Fitting a nanobody to the edge of a beta sheet

How does a binder grip a surface that mixes charged side chains, strand backbone and hydrophobic helix residues? Charges and backbone groups need partners to replace the water they lose, while hydrocarbon needs a close fit. That is the problem at this site on our target, an OsmC family peroxiredoxin from an Anaerolineales bacterium.

The target sequence is: MGFIGQNTRGGTVQMGEIDGQPGIAPMEMLLLGLAGCTGVDVAHILRKKRAHLDDLEITVRAWRADQHPKVYVEIEIQYLLWGDLKPKDVEQAIQLSEEKYCSASAMLGKTAKIHSTYKILPPEERTQ

The starting nanobody is: QVQLVESGGGLVQAGGSLRLSCAASGRTSSIYYMGWFRQAPGKEREIVGAIYWEDGSAYYADSVRGRVTISRDYAQNTVYLQMNSLKPEDTAVYYCAAGSALTVSRRGIPIQWDYWGQGTQVTVSS

Every structure and verdict here comes from prediction, with nothing measured. Residues are numbered sequentially along each chain, without an antibody numbering scheme.

At the start, the binder's third variable loop, CDR3, pairs its backbone with the target strand at Ile58 and Val60, while CDR1 lies against target Trp63. Each round makes changes to the running best, always on the nanobody side.

Round one puts isoleucine in place of Ala101, a CDR3 residue resting against target Arg61. The modelled interface improves, and the change is carried forward. Isoleucine reaches target Thr59 as well as Arg61, and binder Thr103 now meets target Glu57. The larger, branched side chain probably covers a stretch of the strand that a methyl group cannot span.

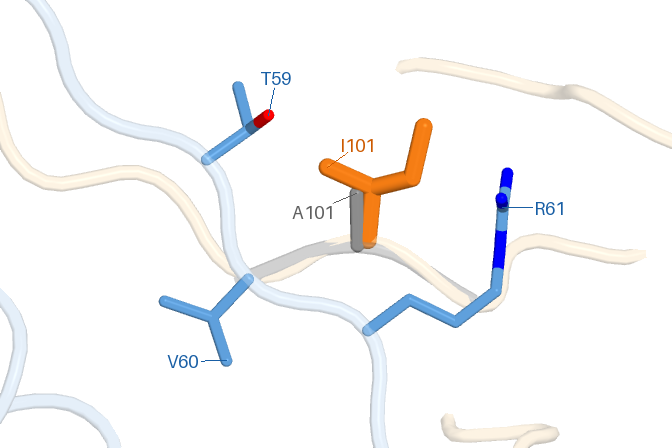
Isoleucine in place of Ala101 beside target Thr59, Val60 and Arg61, with the old side chain gray, the new one orange and target residues blue. Dashes in these pictures mark polar contacts in a single prediction; only those that persist from model to model count as bonds in the text.

Round two tries asparagine in place of Arg27, aspartate in place of Ser29, serine in place of Thr103 and leucine in place of Arg107. The arginines form salt bridges with target Glu74 and Asp55 respectively, Ser29 bonds to the backbone of target Arg64, and Thr103 touches target Glu57. The design ranks far worse. It has no reliable modelled pose, so lost charge pairing is only a possible explanation.

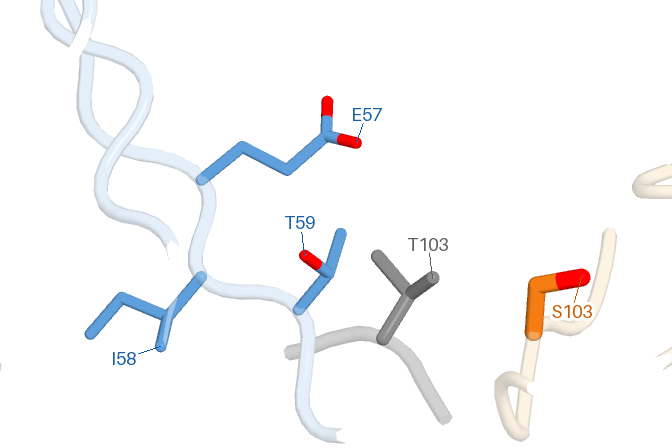
Serine in place of Thr103, overlaid on the earlier design's pose, near target Glu57, Ile58 and Thr59.

Next come glycine in place of Arg106, which grazes target Asp54, Asp55 and Leu56, and arginine in place of Tyr115, which brushes target Arg61. Predicted affinity falls sharply, and the binder's placement becomes uncertain. Removing a positive charge near acids and adding one near an arginine could both hurt, and glycine may loosen the loop.

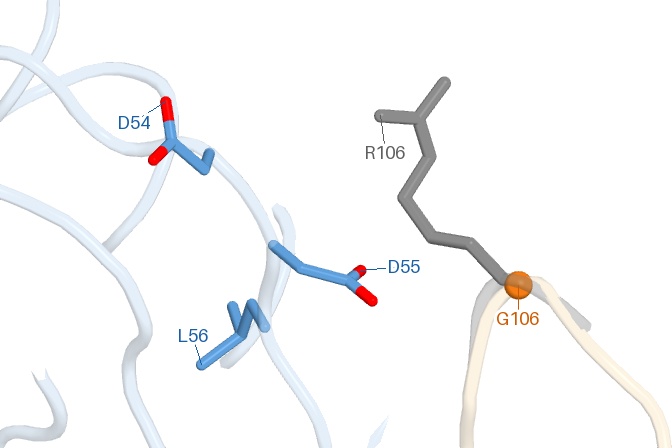
Glycine in place of Arg106, near target Asp54, Asp55 and Leu56.

Round four puts tyrosine in place of Leu102 and arginine in place of Thr103. The leucine sits against the target helix at Glu28, Leu31 and Leu32, and the threonine against target Glu57. The modelled interaction gets stronger, and both changes stay. Tyr102 keeps the backbone bond to target Val60 and adds a hydrogen bond to Glu28, while Arg103 only skims the strand. Binder Tyr52 and Tyr115 gain bonds to target Glu28 and Arg61 respectively, though binder Ser29 lets go of target Arg64. A ring tipped with a hydroxyl plausibly suits this partly oily, partly acidic spot, but the two changes are not separated.

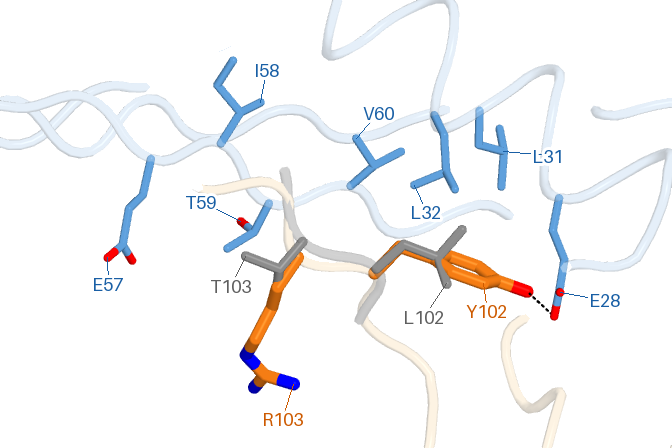
Tyrosine in place of Leu102 and arginine in place of Thr103, among target residues including Glu28, Leu31, Glu57 and Val60.

Round five brings isoleucine in place of Ser30, arginine in place of Tyr52, valine in place of Ile101 and glutamine in place of Arg107. On the target, the serine touches Arg61 and Trp63, the tyrosine bonds to Glu28, the isoleucine covers Thr59 and Arg61, and the arginine lies near the like charge of Arg126. The modelled interface deteriorates badly. No dependable pose emerges, so crowding at position 30 and reduced packing at 101 remain guesses.

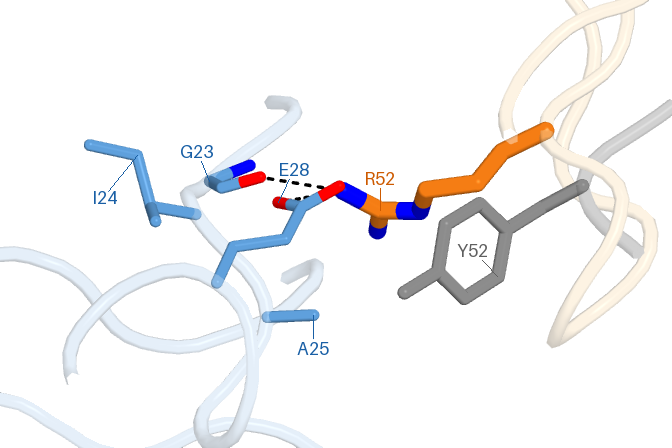
Arginine in place of Tyr52, beside target Gly23, Ile24, Ala25 and Glu28.

In round six we have phenylalanine in place of Tyr32, a CDR1 residue in faint contact with target Glu28. The design ranks far worse. The new ring makes equally little contact. Binder Tyr52 and Tyr115 lose their hydrogen bonds to the target, but other contacts appear, including a salt bridge from binder Arg103 to target Glu57. These exchanges do not clearly explain so large a drop.

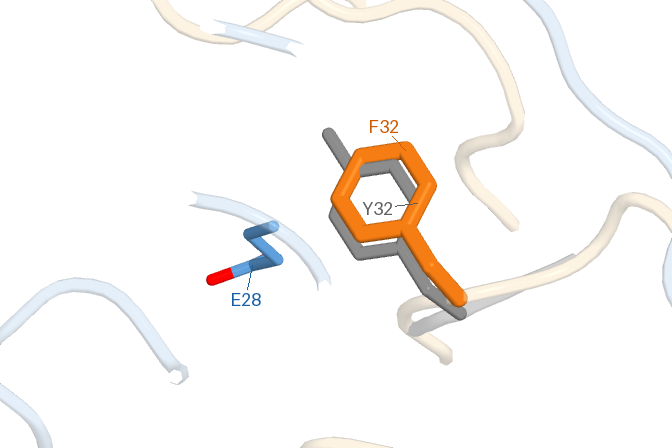
Phenylalanine in place of Tyr32, next to target Glu28.

Round seven puts proline in place of Gly108, a CDR3 residue with no lasting target contact. Predicted affinity is about level, and the running best stays. Proline also stays clear of the target, and the loop seems to tolerate its rigidity. The bonds from binder Tyr52 and Tyr115 vanish here too, which suggests their loss alone does not account for round six.

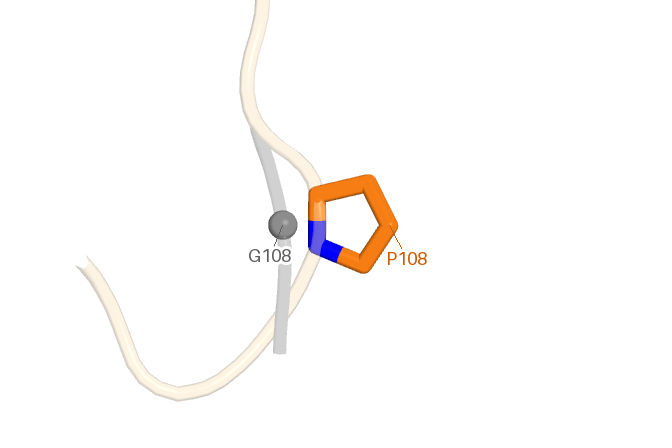
Proline in place of Gly108, with no target residue near enough to draw.

Round eight tries arginine in place of Ser29 and tyrosine in place of Ser30. The first serine lies lightly along target Ala62, Trp63 and Arg64, and the second rests on target Arg61 and Trp63. The modelled interaction gets much weaker, leaving no trustworthy pose. Perhaps CDR1 sits too close to the strand for two bulky side chains, one bringing positive charge toward the target's arginines.

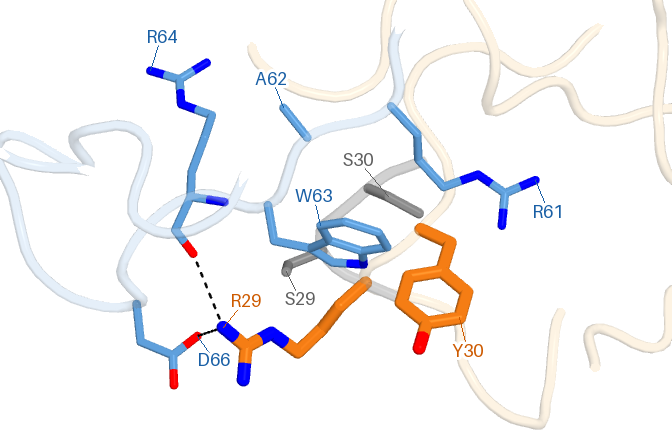
Arginine in place of Ser29 and tyrosine in place of Ser30, near target Arg61, Trp63, Arg64 and Asp66.

Round nine combines tyrosine in place of Ser29, glycine in place of Glu54, glycine in place of Ser100 and methionine in place of Tyr115. Ser29 lies near target Arg64, with which binder Glu54 forms a salt bridge, while Ser100 and Tyr115 both engage target Arg61. Predicted affinity falls steeply. The binder cannot be placed with confidence, possibly because both target arginines lose partners at once.

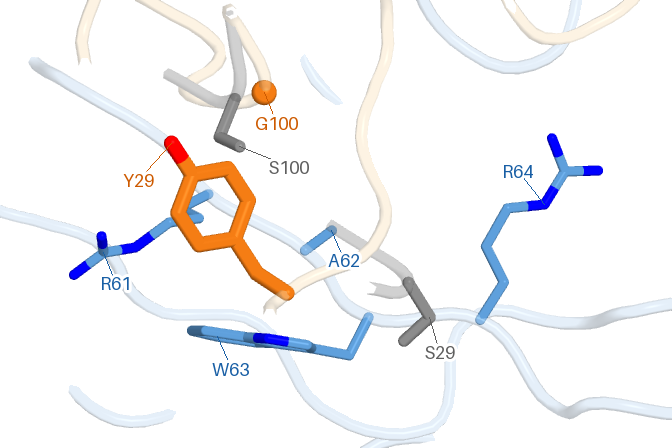
Tyrosine in place of Ser29 and glycine in place of Ser100, overlaid on the earlier design's pose, near target Arg61 through Arg64.

Round ten puts isoleucine in place of Gln112, which has no consistent contact with the target. This ranks worse. Isoleucine makes no steady contact either, and around target Arg61, binder Ser100 and Asp114 gain polar interactions as Tyr115 loses its bond. The contacts offer no clear reason.

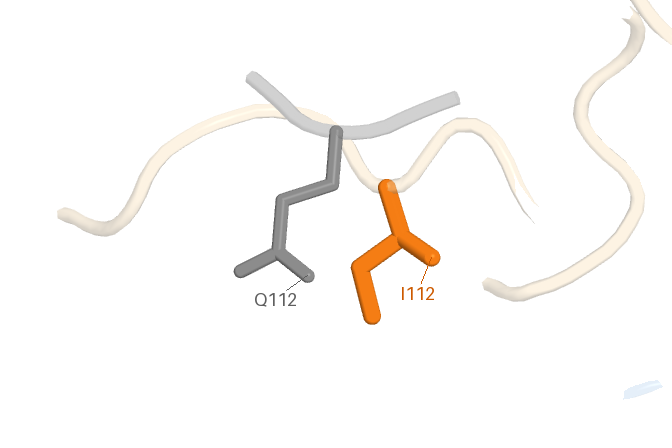
Isoleucine in place of Gln112, with no target residue within drawing range.

Round eleven tries alanine in place of Ile101, which spans target Thr59 and Arg61. The modelled interface deteriorates, so isoleucine stays. Alanine keeps only the Arg61 contact. This mirrors round one and supports the inference that reaching target Thr59 is useful.

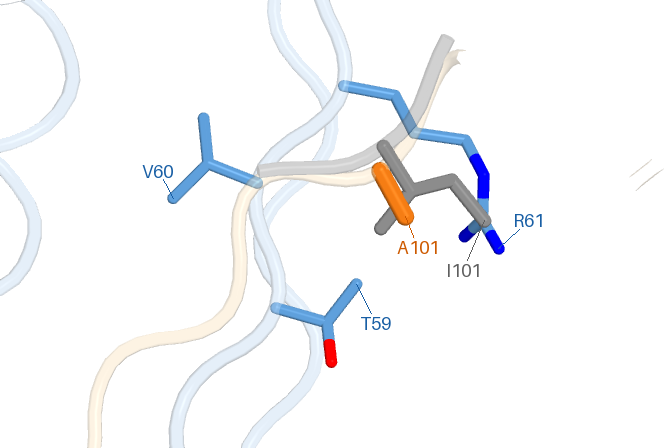
Alanine in place of Ile101, beside target Thr59, Val60 and Arg61.

Round twelve brings glycine in place of Ser30 and leucine in place of each of Tyr32, Tyr102 and Ile109. Ser30 touches target Arg61 and Trp63, Tyr32 grazes target Glu28, Tyr102 bonds to that glutamate, and Ile109 just reaches target Glu57. The modelled interaction gets weaker. Leu32 and Leu109 settle against their respective glutamates, but Gly30 makes little contact and Leu102 cannot hydrogen bond to Glu28. Those losses may outweigh the added packing.

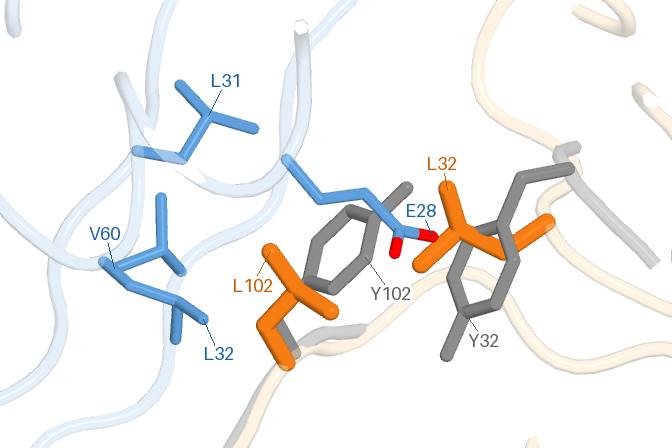
Leucine in place of both Tyr102 and Tyr32, near target Glu28, Leu31, Leu32 and Val60.

Round thirteen combines threonine in place of Ala58, proline in place of Gly108, leucine in place of Ile109 and isoleucine in place of Gln112. Of the old residues, only Ile109 reaches the target, lightly, at Glu57. Predicted affinity rises, and all four changes join the running best. Leu109 now lies against target Glu57, which also pairs with binder Arg103, while binder Ser29 and Ser100 bond to target Arg64 and Arg61 respectively. Alone, the proline is neutral and Ile112 unfavorable, so the gain may come from Leu109, Thr58 or the combination.

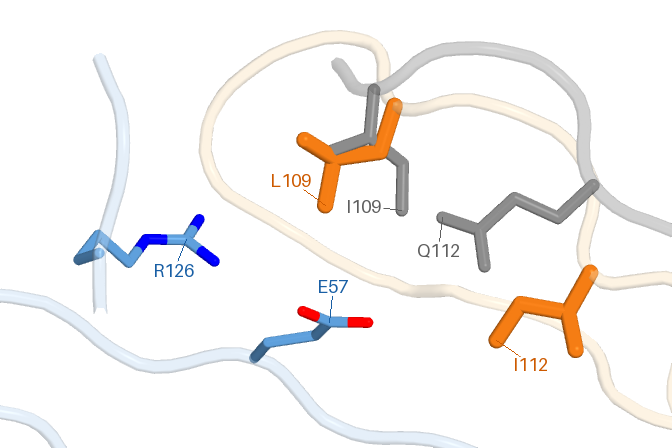
Leucine in place of Ile109 and isoleucine in place of Gln112, with target Glu57 and Arg126.

Round fourteen puts asparagine in place of Arg103, the salt bridge partner of target Glu57, and glutamate in place of Arg107, which leans on target Gln128. The result ranks worse. Asn103 still hydrogen bonds to Glu57, while Glu107 has no stable target contact. Trading a charge pair for a neutral bond is a plausible cost, although either change could be responsible.

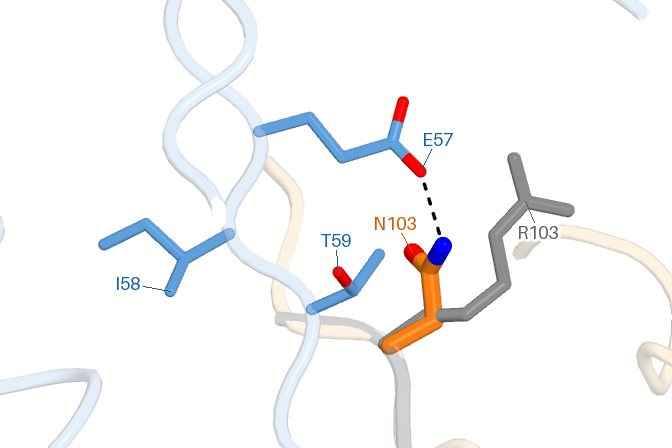
Asparagine in place of Arg103, beside target Glu57, Ile58 and Thr59.

Next we have alanine in place of Ser29, which bonds to the backbone of target Arg64, and valine in place of Tyr32, which brushes target Glu28. The ranking is essentially unchanged, and neither change is kept. Both new side chains make only glancing contact, and binder Glu54 and Leu109 lose their hold on target Arg64 and Glu57. In this setting, neither the serine's bond nor the tyrosine seems essential.

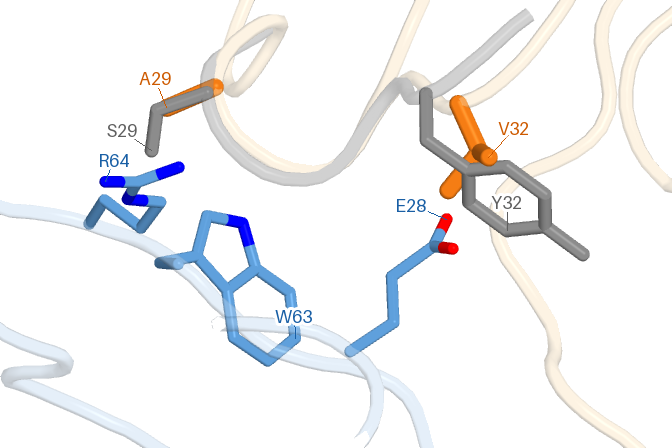
Alanine in place of Ser29 and valine in place of Tyr32, with target Glu28, Trp63 and Arg64.

Round sixteen tries glutamine in place of Ser29, asparagine in place of Tyr102, tyrosine in place of Arg103 and lysine in place of Leu109. Their target partners are Arg64 for the serine, Glu28 and Leu31 for the tyrosine, and Glu57 for the other two. The modelled interface deteriorates severely. Asn102 retains the backbone pairing but loses the Glu28 hydrogen bond and the Leu31 contact. Tyr103 rests on target Thr59, Gln29 bonds to target Asp66, and Lys109 takes over the salt bridge to Glu57. The new polar contacts apparently cannot repay the losses, perhaps chiefly those against the helix.

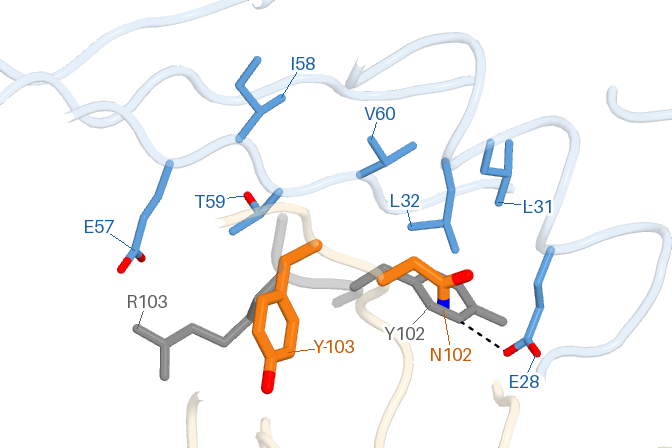
Asparagine in place of Tyr102 and tyrosine in place of Arg103, among target residues including Glu28, Leu31, Glu57 and Thr59.

Round seventeen puts proline in place of Ser105 and isoleucine in place of Leu109, where both old residues lie against target Glu57. Predicted affinity falls a long way. Proline keeps that contact, while isoleucine nearly loses it. Binder Arg106 gains a salt bridge to target Asp55, but binder Ser29 loses its bond to the target backbone. Proline may strain the loop beside the paired strand, and looser packing at 109 may contribute.

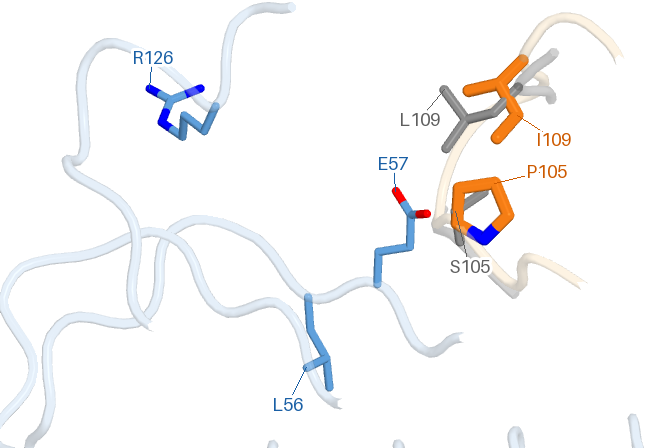
Proline in place of Ser105 and isoleucine in place of Leu109, near target Leu56, Glu57 and Arg126.

The overall best is the design from round thirteen, which ranks far better than the start and has a confidently predicted interface. It carries Thr58, Ile101, Tyr102, Arg103, Pro108, Leu109 and Ile112.

Its sequence is: QVQLVESGGGLVQAGGSLRLSCAASGRTSSIYYMGWFRQAPGKEREIVGAIYWEDGSTYYADSVRGRVTISRDYAQNTVYLQMNSLKPEDTAVYYCAAGSIYRVSRRPLPIIWDYWGQGTQVTVSS

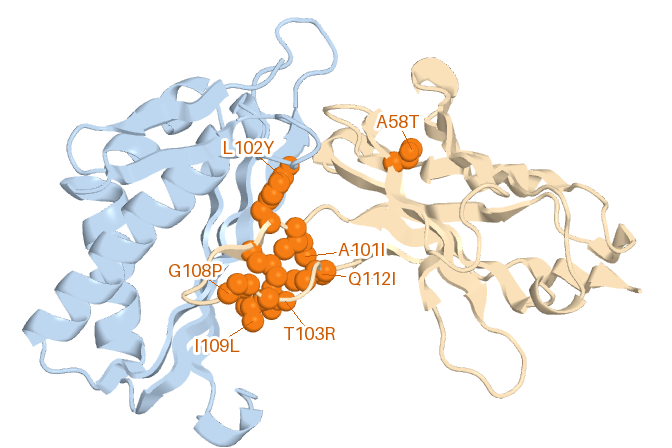
The whole final complex, with the target pale blue, the binder pale orange and side chains that differ from the start as orange spheres.

So what does this target want? The predictions favor a CDR3 whose backbone at positions 102 and 104 pairs with target Val60 and Ile58. Around that pairing, they favor isoleucine at 101 to cover target Thr59 and Arg61, the best isolated gain, and tyrosine at 102 to meet both target Leu31 and Glu28. Binder Val104 supplies a small hydrophobic contact with target Ala35.

They also favor partners for the target's charges. Target Glu57 receives a positive side chain from binder position 103 and packing from Ser105 and Leu109. Target Arg61 receives binder Ser100 and Asp114, target Arg64 pairs with binder Glu54, and target Glu74 pairs with binder Arg27, which also rests on target Trp63.

The predictions argue against bulk at both binder positions 29 and 30, shrinking 101 or 102, phenylalanine at 32, proline at 105 and removing several polar partners together. Most of those warnings come from combined changes, so they apply more firmly to the combinations than to any single residue.